# Designing a nanobody against a DUF4404 family protein

The target was a DUF4404 family protein from Paraperlucidibaca, possibly a single domain of it.

Target sequence: MSIQEMNRKMAEWRASMDAHALEPQQRKVMEESMDAMALQFRSNQPPSAEAFESELHRLEMMWAADHPLLATIITETLRRLSAMGI

Starting nanobody, numbered sequentially along the chain: QVQLVESGGGSVQAGGSLRLSCAASGNTDIIAVMGWFRQGPGKEREGVASIITSGGSTYYTDSVKGRFTISQDNAKNTIYLQMNSLKPEDTAMYFCAGALIIEAGLLNPSNYDYWGRGTQVTVSS

Here is the predicted structure of the unmutated complex.
């Protein structure tokens, strides 16, 4: 995945997060997950678009029971990415 | 390569205002985030404000909210920092920075790839 495509996906993820009122700890958890994704690119191992979306699905499933607002943000991010056709 | 050049620094009395500019040149299309950072005497560099260039979303450190405004002019590849109600604590070298990748820490200097040389802001009481 190109740096431009990665940044478009990260911007949608950020926009979904910013649309919600997160408590400081919830924001920290989400931000740590975003930074883990960005680290793959900085480590010269950029994820494929499929790997990016698979990680988002993994987070959605992981948070569904105990962190429903975070899971909702991931669901919205996935919907935004699908609507962009990427 | 990207070059960043700050301008607009100077000395001002407490309560005054300054406007900083940062002109970007070179391969600026690769810059996803622009930000302002500052380093006071004997302190570590800290984030002040940042802007995501594609959508214009802005972020601020708590101590400047309501006083400082980051903005951009994409036609000129320039960002600005409008600094109002200045306090002696705002005295620092101010740096413009650019990041290639959108990361969660938009005010974390470790996430920025290109740096200007800085412009001094001095606020007297």
């Amino acid at each position: 995945m190109s740096i431009q495509e990665m940044n478009r996906k990260m911007a949608e993820w950020r926009a979904s997060m910013d649309a919600h009122a997160l408590e400081p700890q919830q924001r920290k958890v989400m931000e740590e997950s975003m930074d883990a994704m960005a680290l793959q690119f900085r480590s010269n191992q950029p994820p494929s678009a499929e790997a990016f979306e698979s990680e988002l699905h993994r987070l959605e499933m992981m948070w569904a029971a105990d962190h429903p607002l975070l899971a909702t943000i991931i669901t919205e991010t996935l919907r935004r990415l699908s609507a962009m056709g990427i | 390569q990207v070059q960043l050049v700050e301008s607009g620094g100077g000395s001002v009395q407490a309560g005054g205002s300054l406007r900083l500019s940062c002109a970007a040149s070179g391969n600026t299309d690769i810059i996803a985030v622009m930000g302002w950072f500052r380093q006071g005497p004997g302190k570590e560099r800290e984030g002040v404000a940042s802007i995501i260039t594609s959508g214009g979303s802005t972020y601020y450190t708590d101590s400047v909210k309501g006083r400082f405004t980051i903005s951009q002019d994409n036609a000129k590849n320039t960002i600005y920092l409008q600094m109002n109600s200045l306090k002696p604590e705002d005295t620092a070298m101010y740096f413009c920075a650019g990041a290639l990748i959108i990361e969660a820490g938009l005010l974390n200097p470790s996430n920025y790839d290109y740096w200007g040389r800085g412009t001094q802001v001095t606020v007297s009481s």

Every structure and binding outcome described here was computed rather than measured.

## CDR3 and CDR1 against the target's Asn7

Consider the first candidate, I102D in CDR3. Relative to the starting design, predicted affinity fell sharply. Ile102 had rested against the target's Asn7, Met10 and Ala11, with its backbone hydrogen bonded to Asn7. With aspartate, the binder had no reliable placement, probably because burying a charge against this largely nonpolar patch is costly.

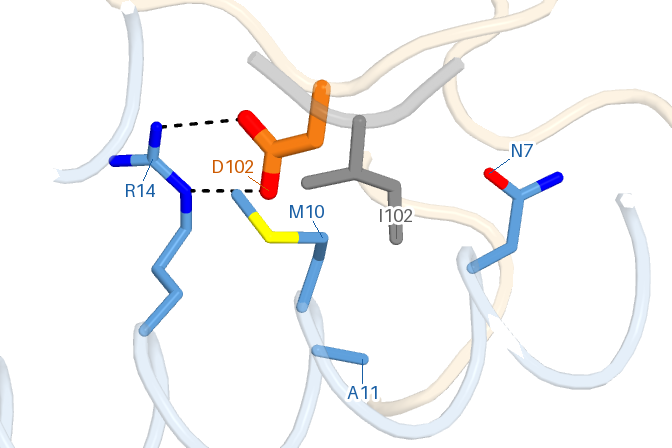
I102D beside the target's Asn7, Met10, Ala11 and Arg14, with the old side chain in gray, the new one in orange and target residues in blue. Dashes in these pictures mark polar contacts in a single prediction; a bond that most other predictions lack is treated as absent in the text.

With A32I in CDR1 and L100F in CDR3, the modelled association deteriorated. Both original residues had met the target's Asn7, Ala32 by packing and Leu100 through a backbone hydrogen bond. The complex could no longer be placed with confidence. The added bulk may have crowded the site, but neither replacement could be blamed individually.

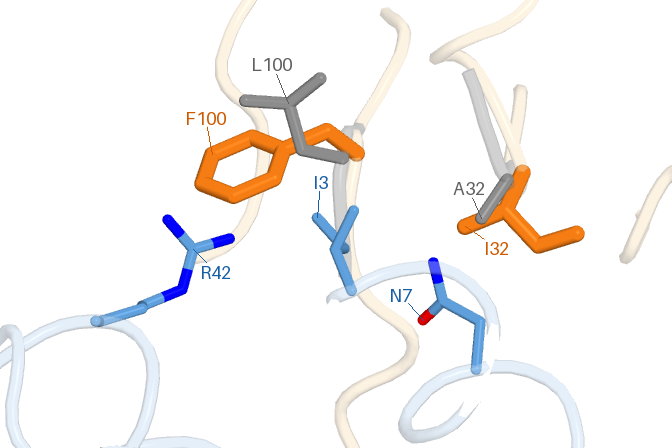
L100F and A32I with the target's Ile3, Asn7 and Arg42.

In a couple of words, the prediction for I102T was much worse. Threonine branches like isoleucine, but it is shorter and carries a hydroxyl. It gave no dependable pose, suggesting that the patch around the target's Met10 needed more nonpolar surface.

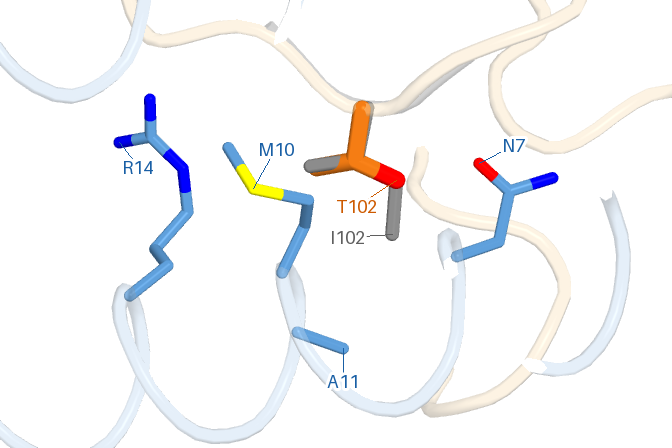
I102T with the target's Asn7, Met10, Ala11 and Arg14.

For A32S alone, the computed verdict was destabilizing for binding. Ala32 had leaned on the target's Asn7, and adding just a hydroxyl left the binder's position uncertain. This CDR1 site may suit a side chain that is both small and nonpolar.

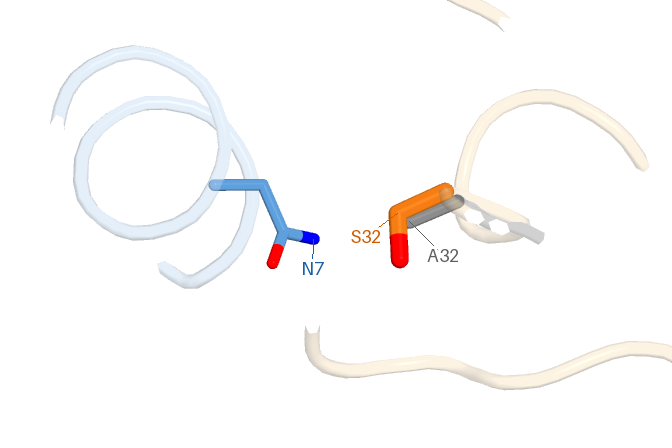
A32S beside the target's Asn7.

Next came I102K with L106M, both in CDR3, and predicted affinity dropped steeply. Ile102 had covered the target's Met10 patch and Leu106 had lain against Arg14, but no credible pose remained. Lysine's charge was a plausible cause, although the methionine may have contributed. The starting design was still the current lead.

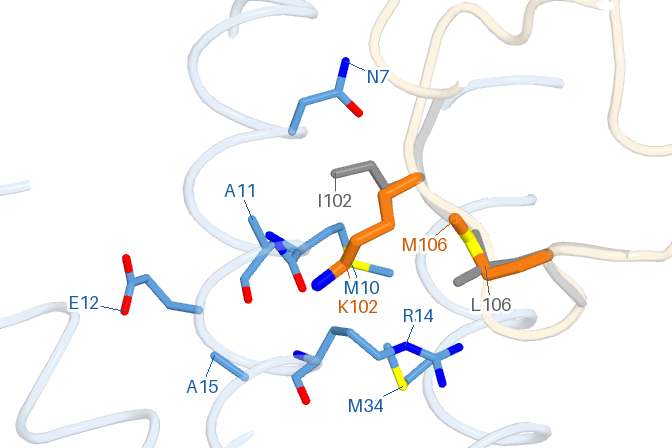
I102K and L106M, laid onto the earlier design's pose, with target residues including Asn7, Met10, Ala11 and Arg14.

## CDR3 near the target's Arg42 and Met10

With N111K in CDR3, the predicted association improved, and this candidate became the current lead. Asn111 had only grazed the target's Arg42, whereas Lys111 hydrogen bonded to it through the backbone. The replacement may have settled the loop, and its positive charge may have suited the target's nearby Asp35.

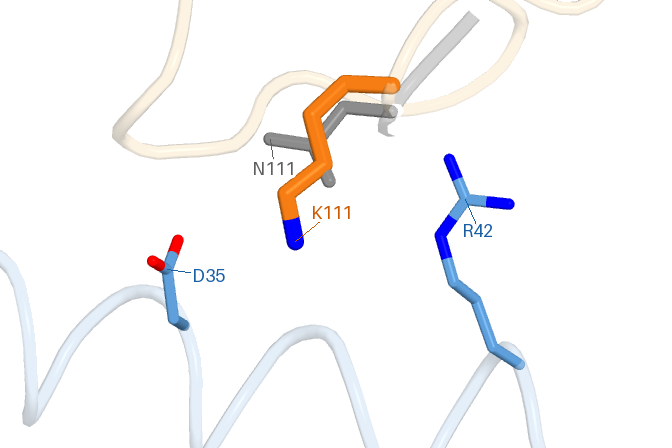
N111K with the target's Asp35 and Arg42.

The one-word forecast for I102L was worse. Leucine kept the backbone hydrogen bond to the target's Asn7 and the packing on Met10 and Ala11, but no longer packed against Asn7. Elsewhere, the binder's Glu103 left the target's Ala38, while Ile52 in CDR2 reached Arg14. Since leucine and isoleucine are the same size, shape appeared to matter as well as hydrophobicity.

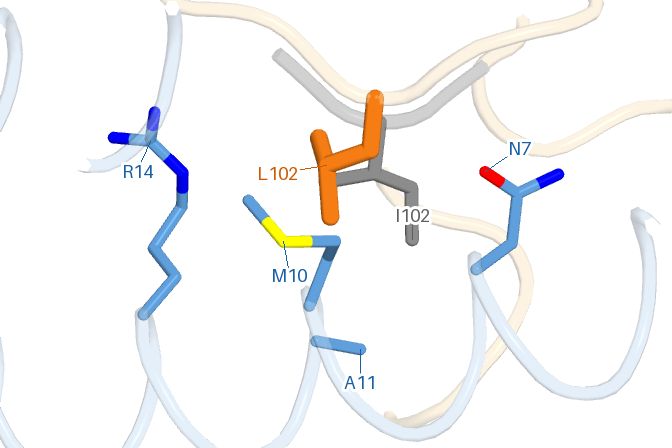
I102L with the target's Asn7, Met10, Ala11 and Arg14.

## Around the target's Arg14

The verdict on Y59F in CDR2 was a predicted weakening of binding. Tyr59 had packed against the target's Arg14 and Asp18 and hydrogen bonded to Asp18. Phenylalanine retained only the Arg14 packing. A ring with no polar group may have been a poor neighbor for these charged residues.

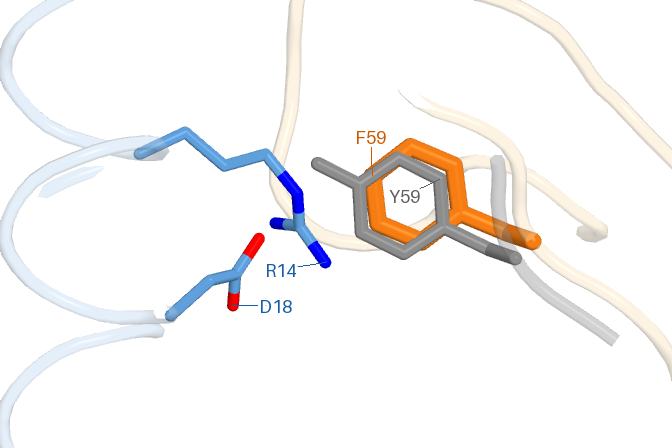
Y59F with the target's Arg14 and Asp18.

Take L106Y in CDR3, which lowered the expected affinity greatly. Tyrosine lay against the target's Arg14, as leucine had, and added a hydrogen bond to it. The contacts did not explain the loss, a reminder that an extra hydrogen bond need not help.

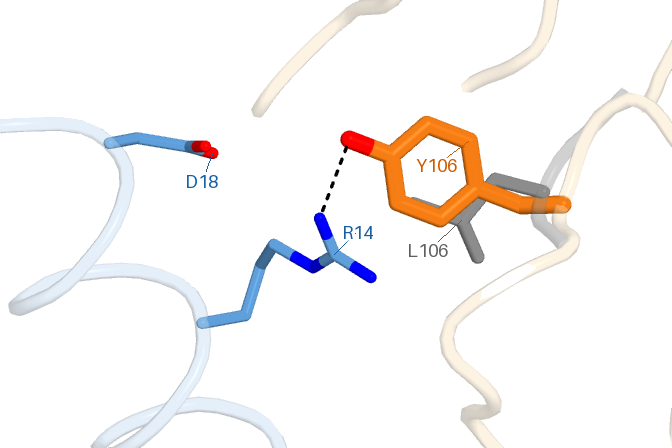
L106Y with the target's Arg14 and Asp18.

## CDR3 along the target's Glu31 to Arg42 stretch

With A32H in CDR1 and E103H in CDR3, the modelled association deteriorated badly. Ala32 had touched the target's Asn7. Glu103 had packed on Ala38 and Arg42 and formed a salt bridge with Arg42, while sitting close to the like charge of Asp35. No trustworthy pose emerged. Position 32 had already looked sensitive, but the two effects could not be separated.

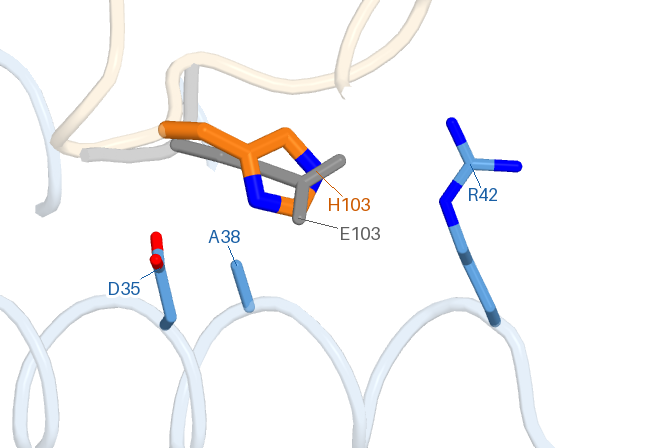
E103H with the target's Asp35, Ala38 and Arg42.

Summed up in a word, E103A with G105R in CDR3 was predicted to be better, and the pair joined N111K in the current lead. Ala103 gave up the salt bridge to the target's Arg42, escaped the repulsion from Asp35 and made a backbone hydrogen bond to Arg14. Gly105 had hardly reached Asp35. Arg105 stretched across Glu31, Glu32 and Asp35, holding the last with a salt bridge and a backbone hydrogen bond.

Elsewhere, the binder's Tyr59 gained a hydrogen bond to the target's Arg14 and Ala104 met Met34, while Ala32 lost Asn7 and Ile102 lost Ala11. Removing a negative charge and adding a positive one plausibly suited this acidic surface, though the credit belonged to the pair.

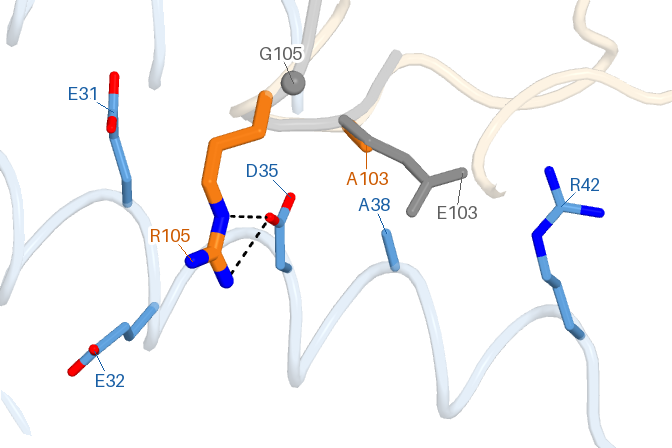
E103A and G105R with the target's Glu31, Glu32, Asp35, Ala38 and Arg42.

## The CDR3 side chains at 102, 105 and 106

For L106I, the computed verdict was destabilizing. Isoleucine packed on the target's Arg14 just as leucine had, so the contacts offered no explanation. Branching nearer the backbone may have suited the loop less well.

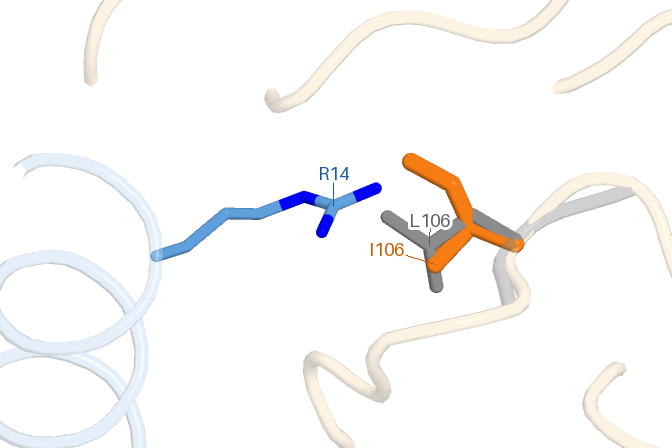
L106I beside the target's Arg14.

Consider I102V with R105S. Predicted affinity fell far below that of the current lead. Valine kept the contacts with the target's Asn7 and Met10 but missed Arg14, which Ile102 had been touching in the lead. Serine abandoned the acidic patch and merely brushed Arg14.

The binder's Tyr59 and Ala103 also lost their hydrogen bonds to the target's Arg14, and Ile101 left Ile3, although Ala32 regained Asn7. Either shortened side chain could have been responsible.

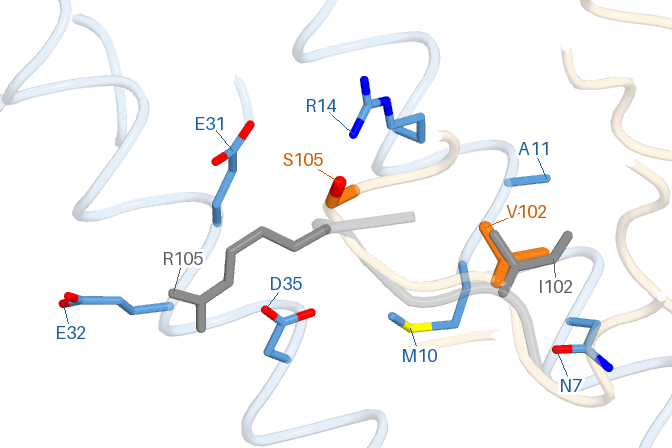
I102V and R105S with target residues including Asn7, Met10, Arg14, Glu31, Glu32 and Asp35.

With R105M alone, the predicted association weakened markedly. Methionine still packed on the target's Glu31 and Asp35, but the Glu32 contact, the salt bridge and the backbone hydrogen bond to Asp35 vanished. So did the bond from the binder's Ala103 to Arg14. Length alone seemed insufficient, pointing to arginine's charged tip as the important feature.

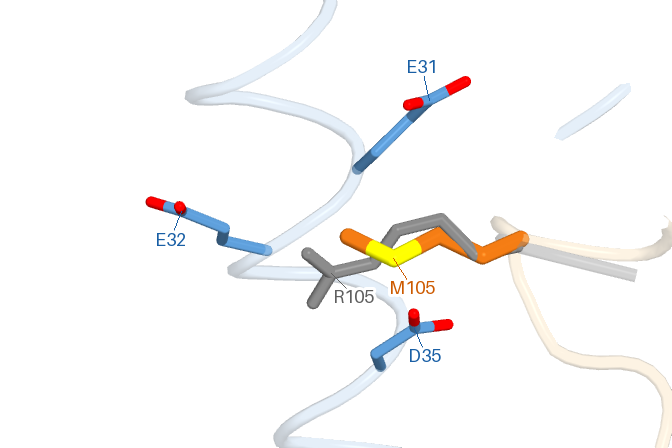
R105M with the target's Glu31, Glu32 and Asp35.

## CDR2 and CDR3 on either side of the target's Arg14

The prediction for Y59D in CDR2 was, in a word, better, and the replacement was carried into the current lead. Tyr59 had packed on the target's Arg14 and hydrogen bonded to both Arg14 and Asp18. Asp59 made no lasting contact, while the binder's Ile52 came to rest on Arg14.

The contacts did not clearly account for the gain, since Ile52 had done the same in the weaker I102L candidate. Longer-range attraction between the aspartate and the target's Arg14 was one possibility.

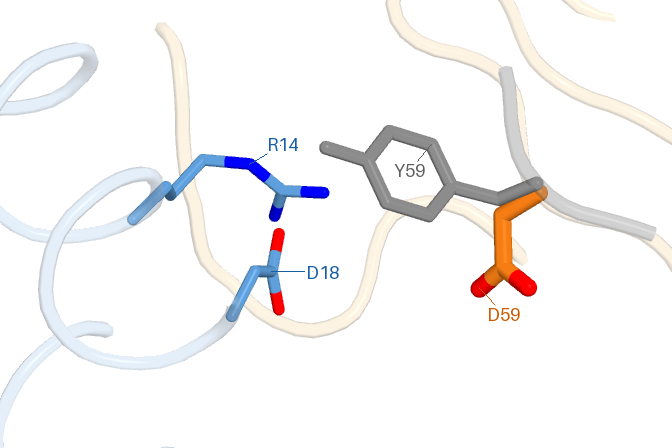
Y59D with the target's Arg14 and Asp18.

The modelled verdict on A104T in CDR3 was strongly destabilizing. Ala104 had nestled against the target's Glu31 and Met34, with backbone hydrogen bonds to Arg14 and Asp35. Threonine added a hydrogen bond to Asp35 but lost the one to Arg14. The binder's Arg105 also lost its Glu32 packing and backbone bond to Asp35, and Ile101 left Arg42. The larger side chain probably nudged the loop out of place.

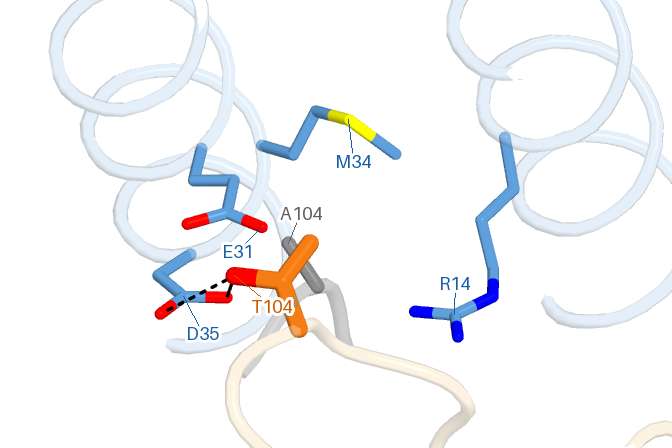
A104T with the target's Arg14, Glu31, Met34 and Asp35.

Take A104I, which also cut predicted affinity severely. Where alanine had fitted between the target's Arg14, Glu31, Met34 and Asp35, isoleucine produced no convincing pose. With both a polar and a nonpolar replacement faring poorly, lack of room was the likeliest explanation.

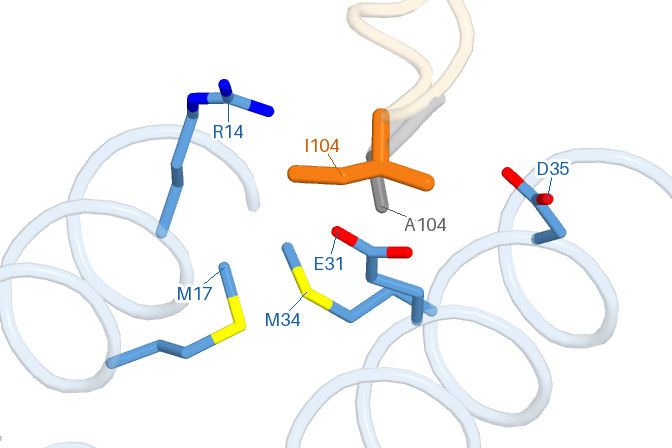
A104I with the target's Arg14, Met17, Glu31, Met34 and Asp35.

## What this target wants

The best design combined Y59D, E103A, G105R and N111K. It was predicted to bind far better than the starting nanobody, with a confidently modelled interface.

Final sequence: QVQLVESGGGSVQAGGSLRLSCAASGNTDIIAVMGWFRQGPGKEREGVASIITSGGSTDYTDSVKGRFTISQDNAKNTIYLQMNSLKPEDTAMYFCAGALIIAARLLNPSKYDYWGRGTQVTVSS

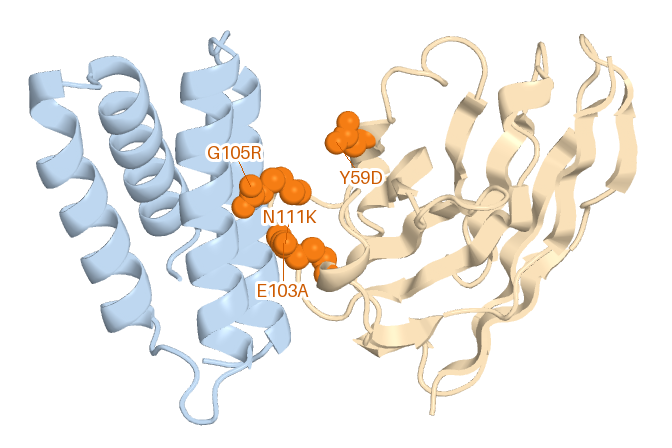
The final complex, with the target in pale blue, the binder in pale orange and the side chains that differ from the start as orange spheres.

The predictions favored an interface carried mostly by CDR3 against the target's helices. Nonpolar packing came from the binder's Ile101, on the target's Ile3, Ala38, Phe41 and Arg42, and from Ile102, on Asn7 and Met10. Ile52 in CDR2 added packing on Arg14. Backbone hydrogen bonds tied the binder's Leu100 and Ile102 to Asn7, Ala103 and Ala104 to Arg14, and Ala104 to Asp35.

They also favored complementary charges. In the final model, the binder's Arg105 and Lys111 both formed salt bridges with the target's Asp35, and Asp113 formed one with Arg42. Alanine at binder position 103 did well alongside Arg105, and aspartate was preferred at 59 despite making no steady contact.

On the binder, the predictions argued against anything larger than alanine at 32 or 104, polar or reshaped substitutes for Ile102, an uncharged residue at 105, phenylalanine at 59, and tyrosine or isoleucine in place of Leu106.